# Minibinder substitutions against a bacterial DUF3783 domain-containing protein

Sequence of the target, a DUF3783 domain-containing protein: MSDGTFQKMGQTQERMYGPKGILFCGYAAAEHQPLADALEQIGFGDRPVVFVTDSDAEKPLKEVLAYENHSGMGQPSDLARATIMSGFTQQEAHLLMNAYRQAGLPPQLWATLTPVSEGWTVAALLKELAAEAEAFRNKPPKRDSDPDGGK

Starting binder sequence: SKFLYILIFYINLLGGEMSEELKEKVEKLAKEKKYKEALRAIFDEFPDMHISGIDYENIKKQFQ

Modelled complex:
Amino acid sequence: MSDGTFQKMGQTQERMYGPKGILFCGYAAAEHQPLADALEQIGFGDRPVVFVTDSDAEKPLKEVLAYENHSGMGQPSDLARATIMSGFTQQEAHLLMNAYRQAGLPPQLWATLTPVSEGWTVAALLKELAAEAEAFRNKPPKRDSDPDGGK
Amino acid sequence: SKFLYILIFYINLLGGEMSEELKEKVEKLAKEKKYKEALRAIFDEFPDMHISGIDYENIKKQFQ
Repeated sequence: MSDGTFQKMGQTQERMYGPKGILFCGYAAAEHQPLADALEQIGFGDRPVVFVTDSDAEKPLKEVLAYENHSGMGQPSDLARATIMSGFTQQEAHLLMNAYRQAGLPPQLWATLTPVSEGWTVAALLKELAAEAEAFRNKPPKRDSDPDGGK
Repeated sequence: SKFLYILIFYINLLGGEMSEELKEKVEKLAKEKKYKEALRAIFDEFPDMHISGIDYENIKKQFQ
């Protein structure tokens, strides 16, 4: 029934896949300490935060997620701007993404860890994130009658 | 399809911030099984809240 759909769906509290952790990709070195401080302030001090470096781009996500807290602090990178959330609940993801928006930070890619993606390299994941976000945000649904040039 | 469970994820994530107009549109599209269109409607309003890599199989188990 349409009236109950949103209430029923809002009851999910389970923690998503992966060890607790946050990967930041493509952030300027000057942003690193303020981000770490902000994360502690909003309740994410209980998990490692890793600033992925260019040399980490070829490593699997599961290896980078095992790094010590603040790994890569102060190291700039040319990676695409992204945040990868491992072991989050949906409520935690909502909190972090809203805090990001409220801080007025630039658009970035967001991902959660999956059993499949943890074996991908950081670079491969970032390429897939960019492609998925572009296709989903900008493409209309495919249709049999989709006319060429029908602007 | 997997898009149903992805849609459930976003309704749980963003439902408290959706306008009543958007909720009605999403519910109508979901009843018509137009899950991709419902997701697009959400991202027209929340373009910065797209998350990749959602494990829809895990979400599906939570609703079994």

All structures and binding effects described here were predicted by computation, and none was measured experimentally.

## The binder's first helix and its loop at positions 48–53

N12Y/I51K sharply decreased predicted affinity relative to the starting binder, the initial parent sequence. Binder N12, in helix 1, had rested against target M9, G10 and Q90 and hydrogen-bonded to Q90, while loop residue I51 had nestled against target M97, W110 and A111. The variant could not be placed reliably on the target. Putting a charged lysine in that hydrophobic patch was probably costly, although the bulky tyrosine may also have contributed.

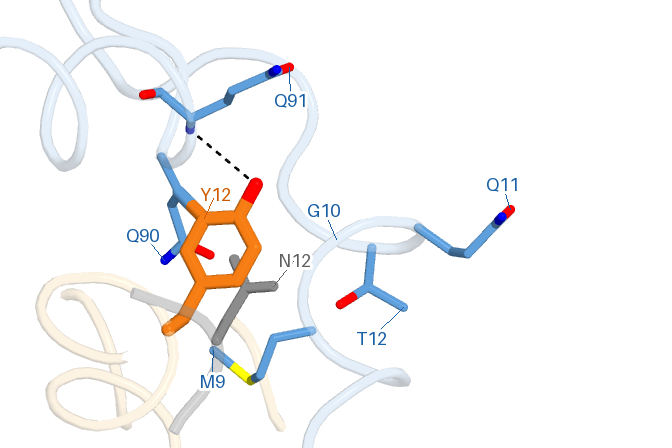
Close-up of N12Y, with the old side chain in gray, the new one in orange and target residues, including M9, G10 and Q90, in blue. Each close-up shows one of several predicted models, with close polar atoms joined by dashes; the text goes by what most predictions agree on, which may be fewer bonds.

With N12D/D48A, predicted affinity decreased. Aspartate put a negative charge where the binder's neutral amide had met target M9, G10 and Q90, and alanine removed the loop carboxylate that had formed a salt bridge with target R101. Either change could have been responsible, and the modelled complex was too uncertain to show new contacts.

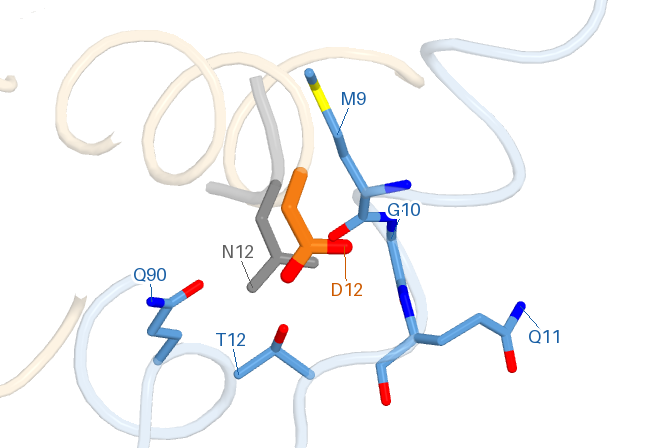
N12D superimposed on the parent's pose, with target M9, G10, Q11, T12 and Q90.

Predicted affinity also fell for N12Q/L13V, two adjacent substitutions in helix 1. Binder L13 had lain against target A93 and H94, with a backbone hydrogen bond to H94. No dependable binding geometry emerged. Both substitutions preserved chemical character, so shape may have mattered: glutamine is longer than asparagine, and valine is shorter than leucine and less suited to a helix.

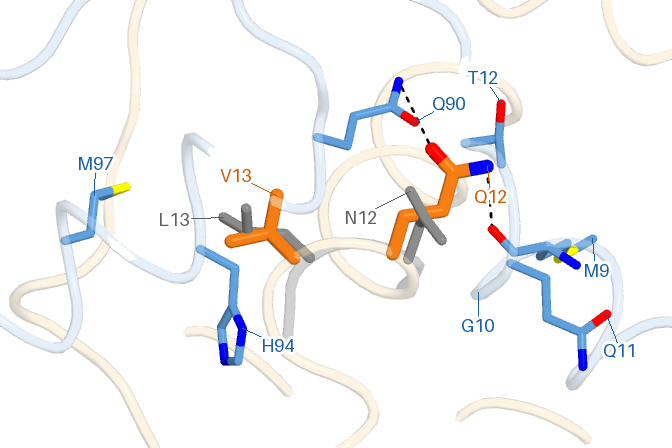
N12Q and L13V with target residues including M9, Q90, H94 and M97.

S52G, in the binder's loop, increased predicted affinity. Serine had touched target L129 and hydrogen-bonded to E132, while its backbone paired with those of target W110 and T112. Glycine kept only the backbone pairing. Elsewhere, binder K31 gained a salt bridge to target D3, binder Q62 gained a hydrogen bond to target T12, and binder E27 left target S2. Glycine's small size and conformational freedom may have let the loop fit the target strand with less strain. S52G became part of the parent sequence.

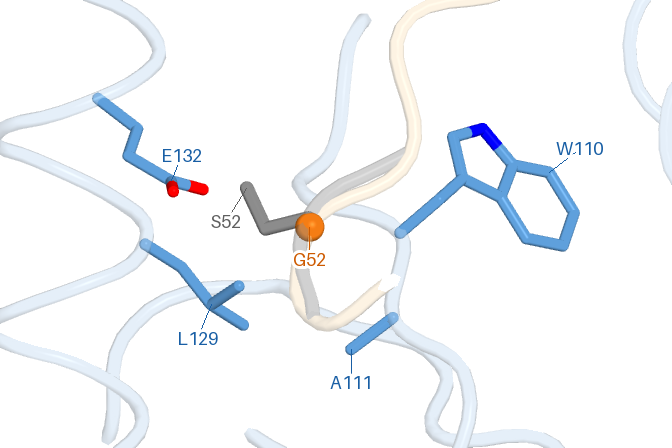
S52G beside target W110, A111, L129 and E132.

In the same loop, H50Y lowered predicted affinity. Histidine had contacted target E132 and F136; tyrosine kept both, reached A133 and added a hydrogen bond to E132. However, the binder shifted. Its F9 and N12 lost contact with target M16 and Q90, respectively, while its F9 and L13 picked up target H94 and M97. The larger ring may have gained local contacts at the expense of the overall fit.

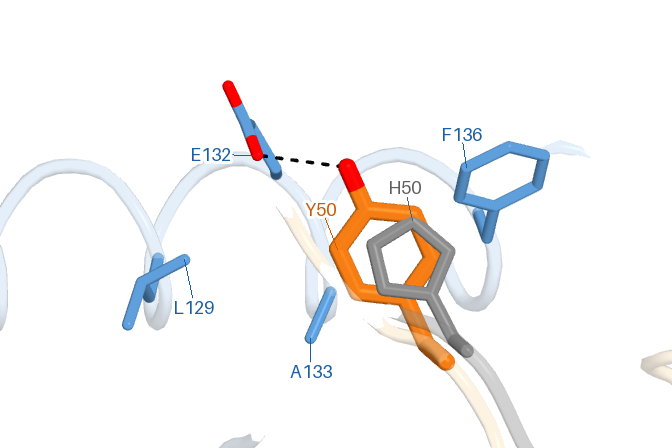
H50Y with target L129, E132, A133 and F136.

## The target's H94–R101 helix, N-terminus and F136

L14H, in binder helix 1, produced a large decrease in predicted affinity. Leucine had only grazed target H94, whereas histidine settled against target M97. Meanwhile, binder F9 lost its contact with target M16, binder E17 its hydrogen bond to target N98, and binder K31 its salt bridge to target D3. A polar ring may have suited this spot poorly, or leucine may have been supporting the binder's own fold.

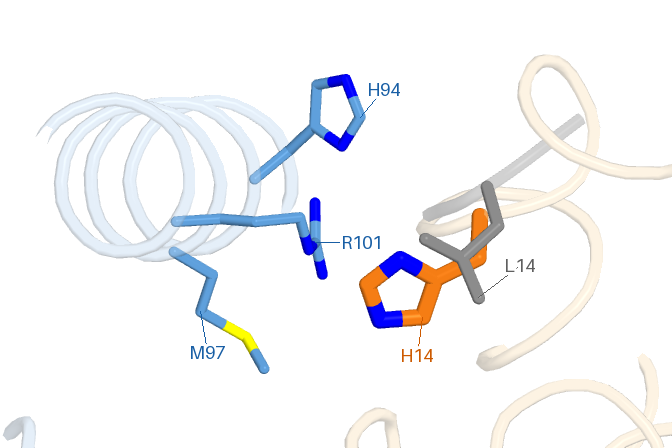
L14H near target H94, M97 and R101.

For L13Q/D48A, predicted affinity dropped steeply. In the parent sequence, binder L13 had fitted against target Q90, A93 and H94, and binder D48 had paired with target R101. The variant made a hydrophobic contact residue polar and removed the charge needed for that salt bridge. Its placement was uncertain, and the two effects could not be separated.

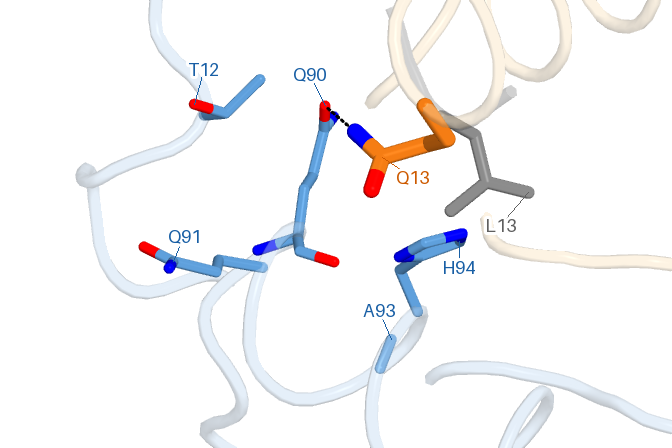
L13Q with target residues including Q90, A93 and H94.

E27K/H50M raised predicted affinity. Binder E27, in helix 2, had touched target F6 but sat near the like-charged target D3; lysine formed a salt bridge with D3 instead. In the loop, M50 kept histidine's contact with target F136 but not the one with E132. Binder V26 lost target F6, and binder K31 gave up its own bridge to D3. Relief of charge repulsion and a flexible hydrophobic partner for F136 were both plausible benefits, though neither was tested alone. Both substitutions joined S52G in the parent sequence.

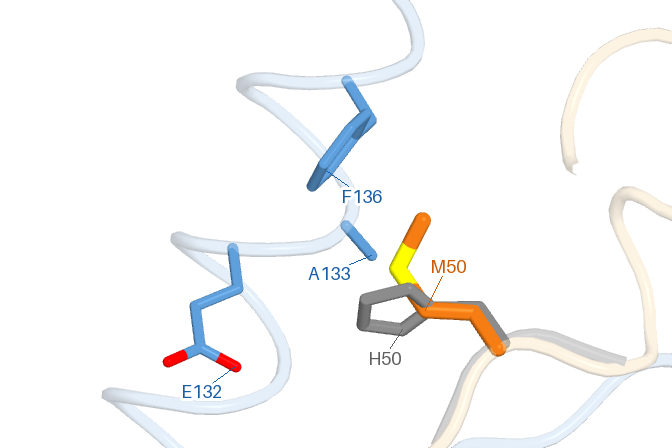
H50M alongside target E132, A133 and F136.

## Binder R40 and the polar contacts

Predicted affinity decreased greatly with R40Y/N58E. Binder R40, in helix 3, had hydrogen-bonded to the backbone of target F136 and leaned on K139. Tyrosine lay against target F136, K139 and P140 without that bond. In helix 4, N58 had brushed target E14, whereas glutamate made no lasting contact; binder N12 also stopped packing against target Q90. The missing hydrogen bond or repulsion from target E14 could have accounted for the decrease.

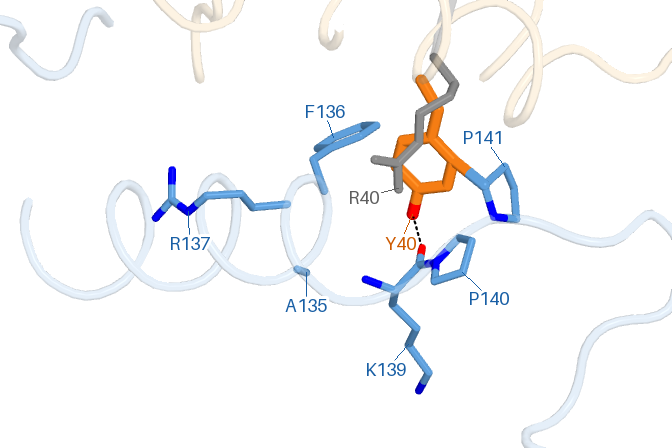
R40Y with target residues including F136, K139 and P140.

D48L/Q62F likewise brought a large fall in predicted affinity. Binder D48 had supplied the salt bridge to target R101, and Q62, in helix 4, a hydrogen bond to target E14. Neither hydrophobic replacement could provide those interactions, which may explain why no reliable bound arrangement was found.

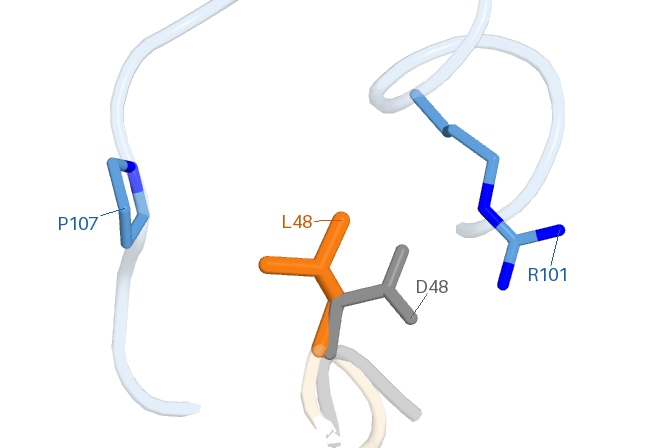
D48L overlaid on the parent's pose, with target R101 and P107.

The I8V/R40T variant had much lower predicted affinity. Valine preserved the contact between binder helix 1 and target M9, but threonine scarcely reached target F136 and lost arginine's hydrogen bond and K139 contact. The binder moved, gaining contacts that included a salt bridge from its K61 to target E14, while losing hydrogen bonds to target N98 and E14. Shortening residue 40 was a plausible cause, although I8V could have contributed.

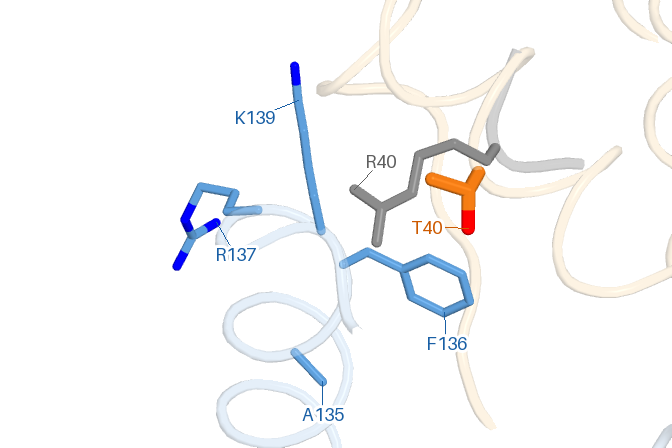
R40T near target A135, F136, R137 and K139.

E17A/E37Q strongly reduced predicted affinity. Binder loop residue E17 had hydrogen-bonded to target N98, whereas alanine only skimmed target R101. In helix 3, E37 had lacked a steady partner, and glutamine reached target D144. The binder repositioned, with its F9 and L13 making new contacts along target H94, M97 and N98, but its N12 lost target Q90 and its D48 lost target R101. The new contacts apparently did not compensate for those displaced.

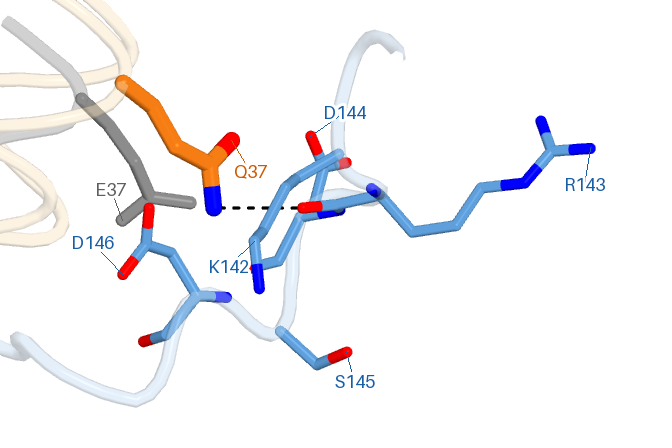
E37Q beside the target segment from K142 to D146.

## Contacts around target M9, M97 and the W110–F136 region

With Y10H/F63L, predicted affinity increased. Binder position 10, in helix 1, had no persistent target contact before or after. In helix 4, F63 had made only glancing contact with target M9, while leucine packed against it. Binder F3 also gained target F136, and binder N12 lost its hydrogen bond and packing with target Q90, suggesting that these were dispensable here. Leucine may have fitted the methionine better, but an indirect effect of Y10H remained possible. Both were carried into the parent sequence.

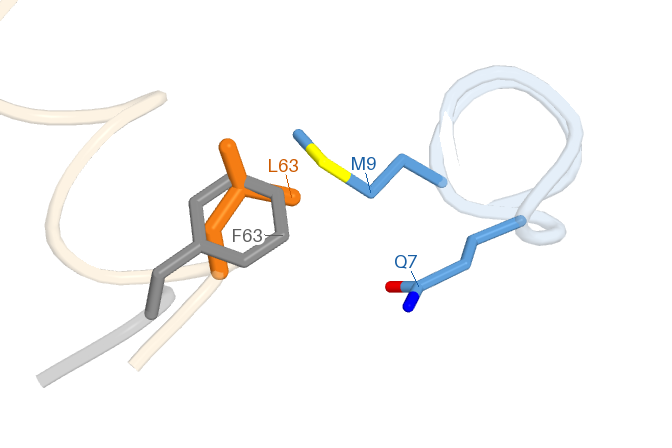
F63L with target Q7 and M9, the previous binder superimposed on the new pose.

G52D/D55N caused a steep decline in predicted affinity. In the binder's loop, G52 had paired backbone to backbone with target W110, and D55 had touched target T114. The variant had no trustworthy docked position. Given the earlier advantage of glycine over serine, aspartate may have crowded the strand or been repelled by target E132, though D55N's share was unknown.

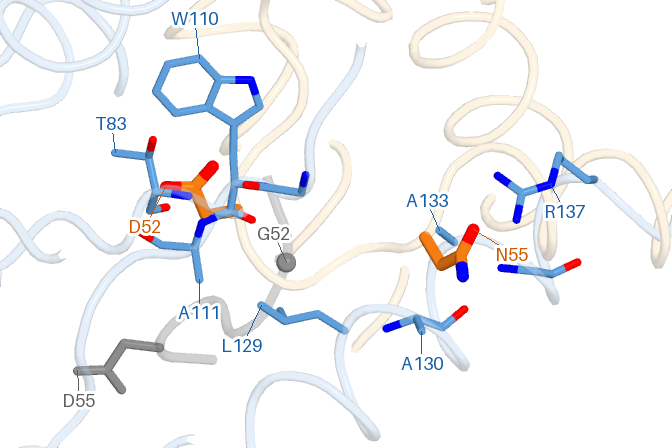
G52D and D55N laid over the parent's pose, with target residues including W110, A111, L129 and A133.

Predicted affinity fell substantially for F9T/G15L. Binder F9, in helix 1, had rested on target M16 and Q90, while loop residue G15 had no stable target contact. The variant's binding mode was unresolved. Threonine offered much less hydrophobic surface than phenylalanine, and leucine may have hindered a turn that glycine allowed.

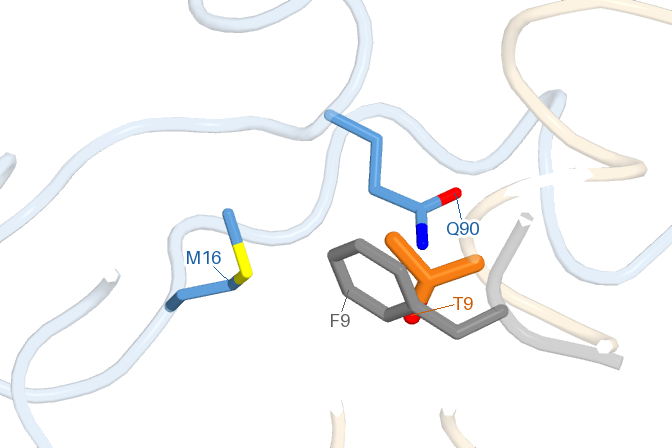
F9T superimposed on the parent's pose, with target M16 and Q90.

The loop substitutions F46W/M49K greatly decreased predicted affinity. Binder F46 had only just reached target R101, while M49 had lain against both M97 and R101. The new contacts could not be modelled with confidence. Lysine probably suited neither the hydrophobic methionine nor the positive arginine, and the larger tryptophan may have added crowding.

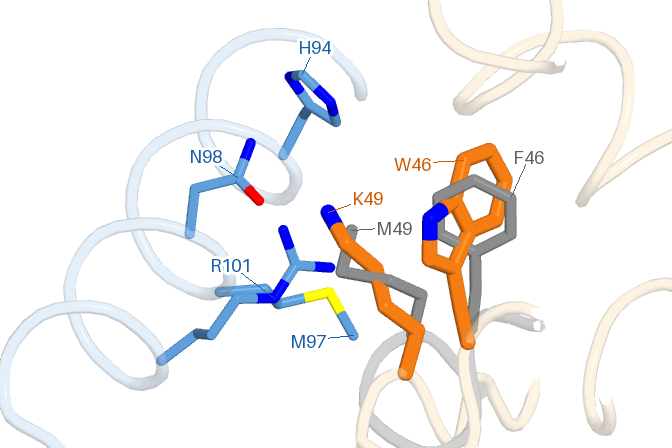
M49K and F46W overlaid on the parent's pose, with target H94, M97, N98 and R101.

R40V/D55H led to a large loss of predicted affinity. Valine still touched target F136 but lacked arginine's hydrogen bond to its backbone and the contact with K139. Histidine exchanged D55's contact with target T114 for packing and a hydrogen bond at T112. The binder shifted, bringing its F46 against target R101 and giving its D48 a backbone hydrogen bond to target W110. These gains seemed insufficient to replace the original arrangement.

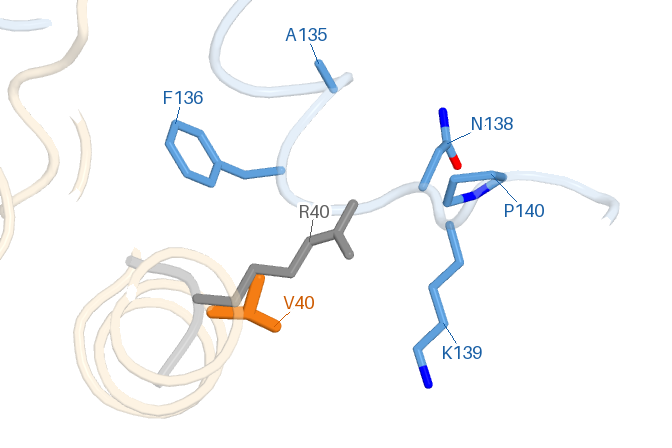
R40V with target residues including F136, K139 and P140.

For R40Y/D55E, predicted affinity again decreased sharply. Tyrosine retained only packing against target F136, and glutamate left target T114 for A111 and T112, hydrogen-bonding to the latter. As the binder moved, its D48 gained a backbone hydrogen bond to target W110, but its F3 and L39 lost target F136 and its M50 lost a contact with target E132 present in the parent. The result fitted a role for arginine's hydrogen bond, although the longer side chain at position 55 could also have displaced the binder.

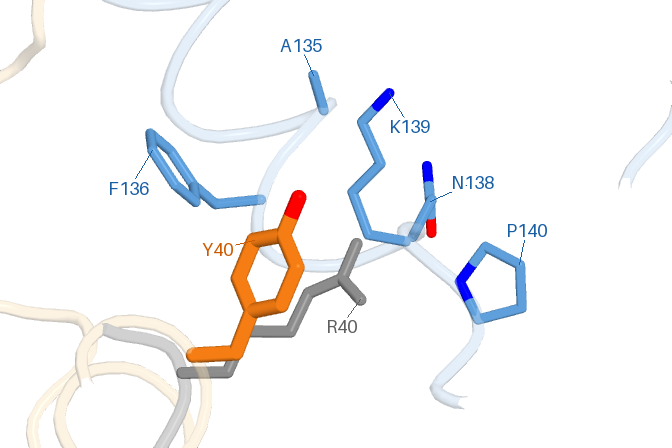
R40Y near target A135, F136, N138, K139 and P140.

## The interface as a whole

The best design carried Y10H/E27K/H50M/S52G/F63L. Its predicted affinity was far higher than that of the starting binder, and its interface was modelled with confidence.

Best binder sequence: SKFLYILIFHINLLGGEMSEELKEKVKKLAKEKKYKEALRAIFDEFPDMMIGGIDYENIKKQLQ

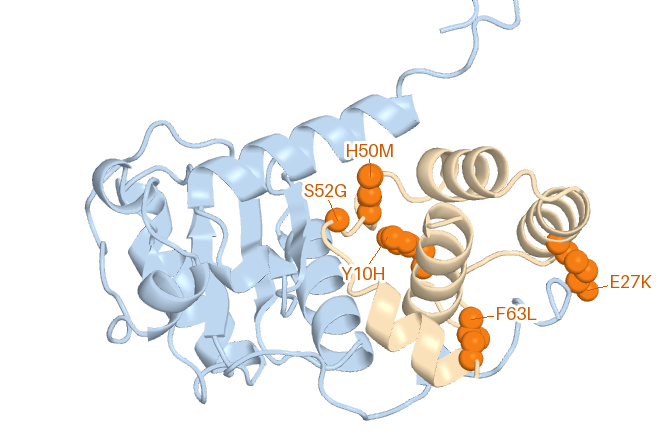
The whole final complex, with the target in pale blue, the binder in pale orange and side chains that differ from the start as orange spheres.

The predictions favored hydrophobic coverage of several target patches. Binder I8, I59 and L63 gathered with N12 around target M9, binder F9 covered target M16 and Q90, and binder L13 met target A93 and H94. Binder M49 and I51 shared target M97, with I51 also reaching M85, W110 and A111. Target F136 was surrounded by binder F3, K36, L39, R40, F43 and M50.

The favored polar contacts came from a glycine at binder position 52 pairing with the target W110 backbone, an acid at 48 facing target R101, and an arginine at 40 reaching the target F136 backbone. Every variant that replaced D48 or R40 decreased predicted affinity, as did those replacing N12, L13 or D55, but each carried a second substitution. Among the retained changes, only S52G was shown to help the prediction on its own.

The predictions argued against placing charges at binder positions 49, 51 and 52, shrinking F9 or L13, and introducing tyrosine at 50 or histidine at 14, with only the last two tested singly. They also gave little reason to pursue extra contacts at the cost of the existing fit: variants that shifted the binder gained new interactions yet lost predicted affinity.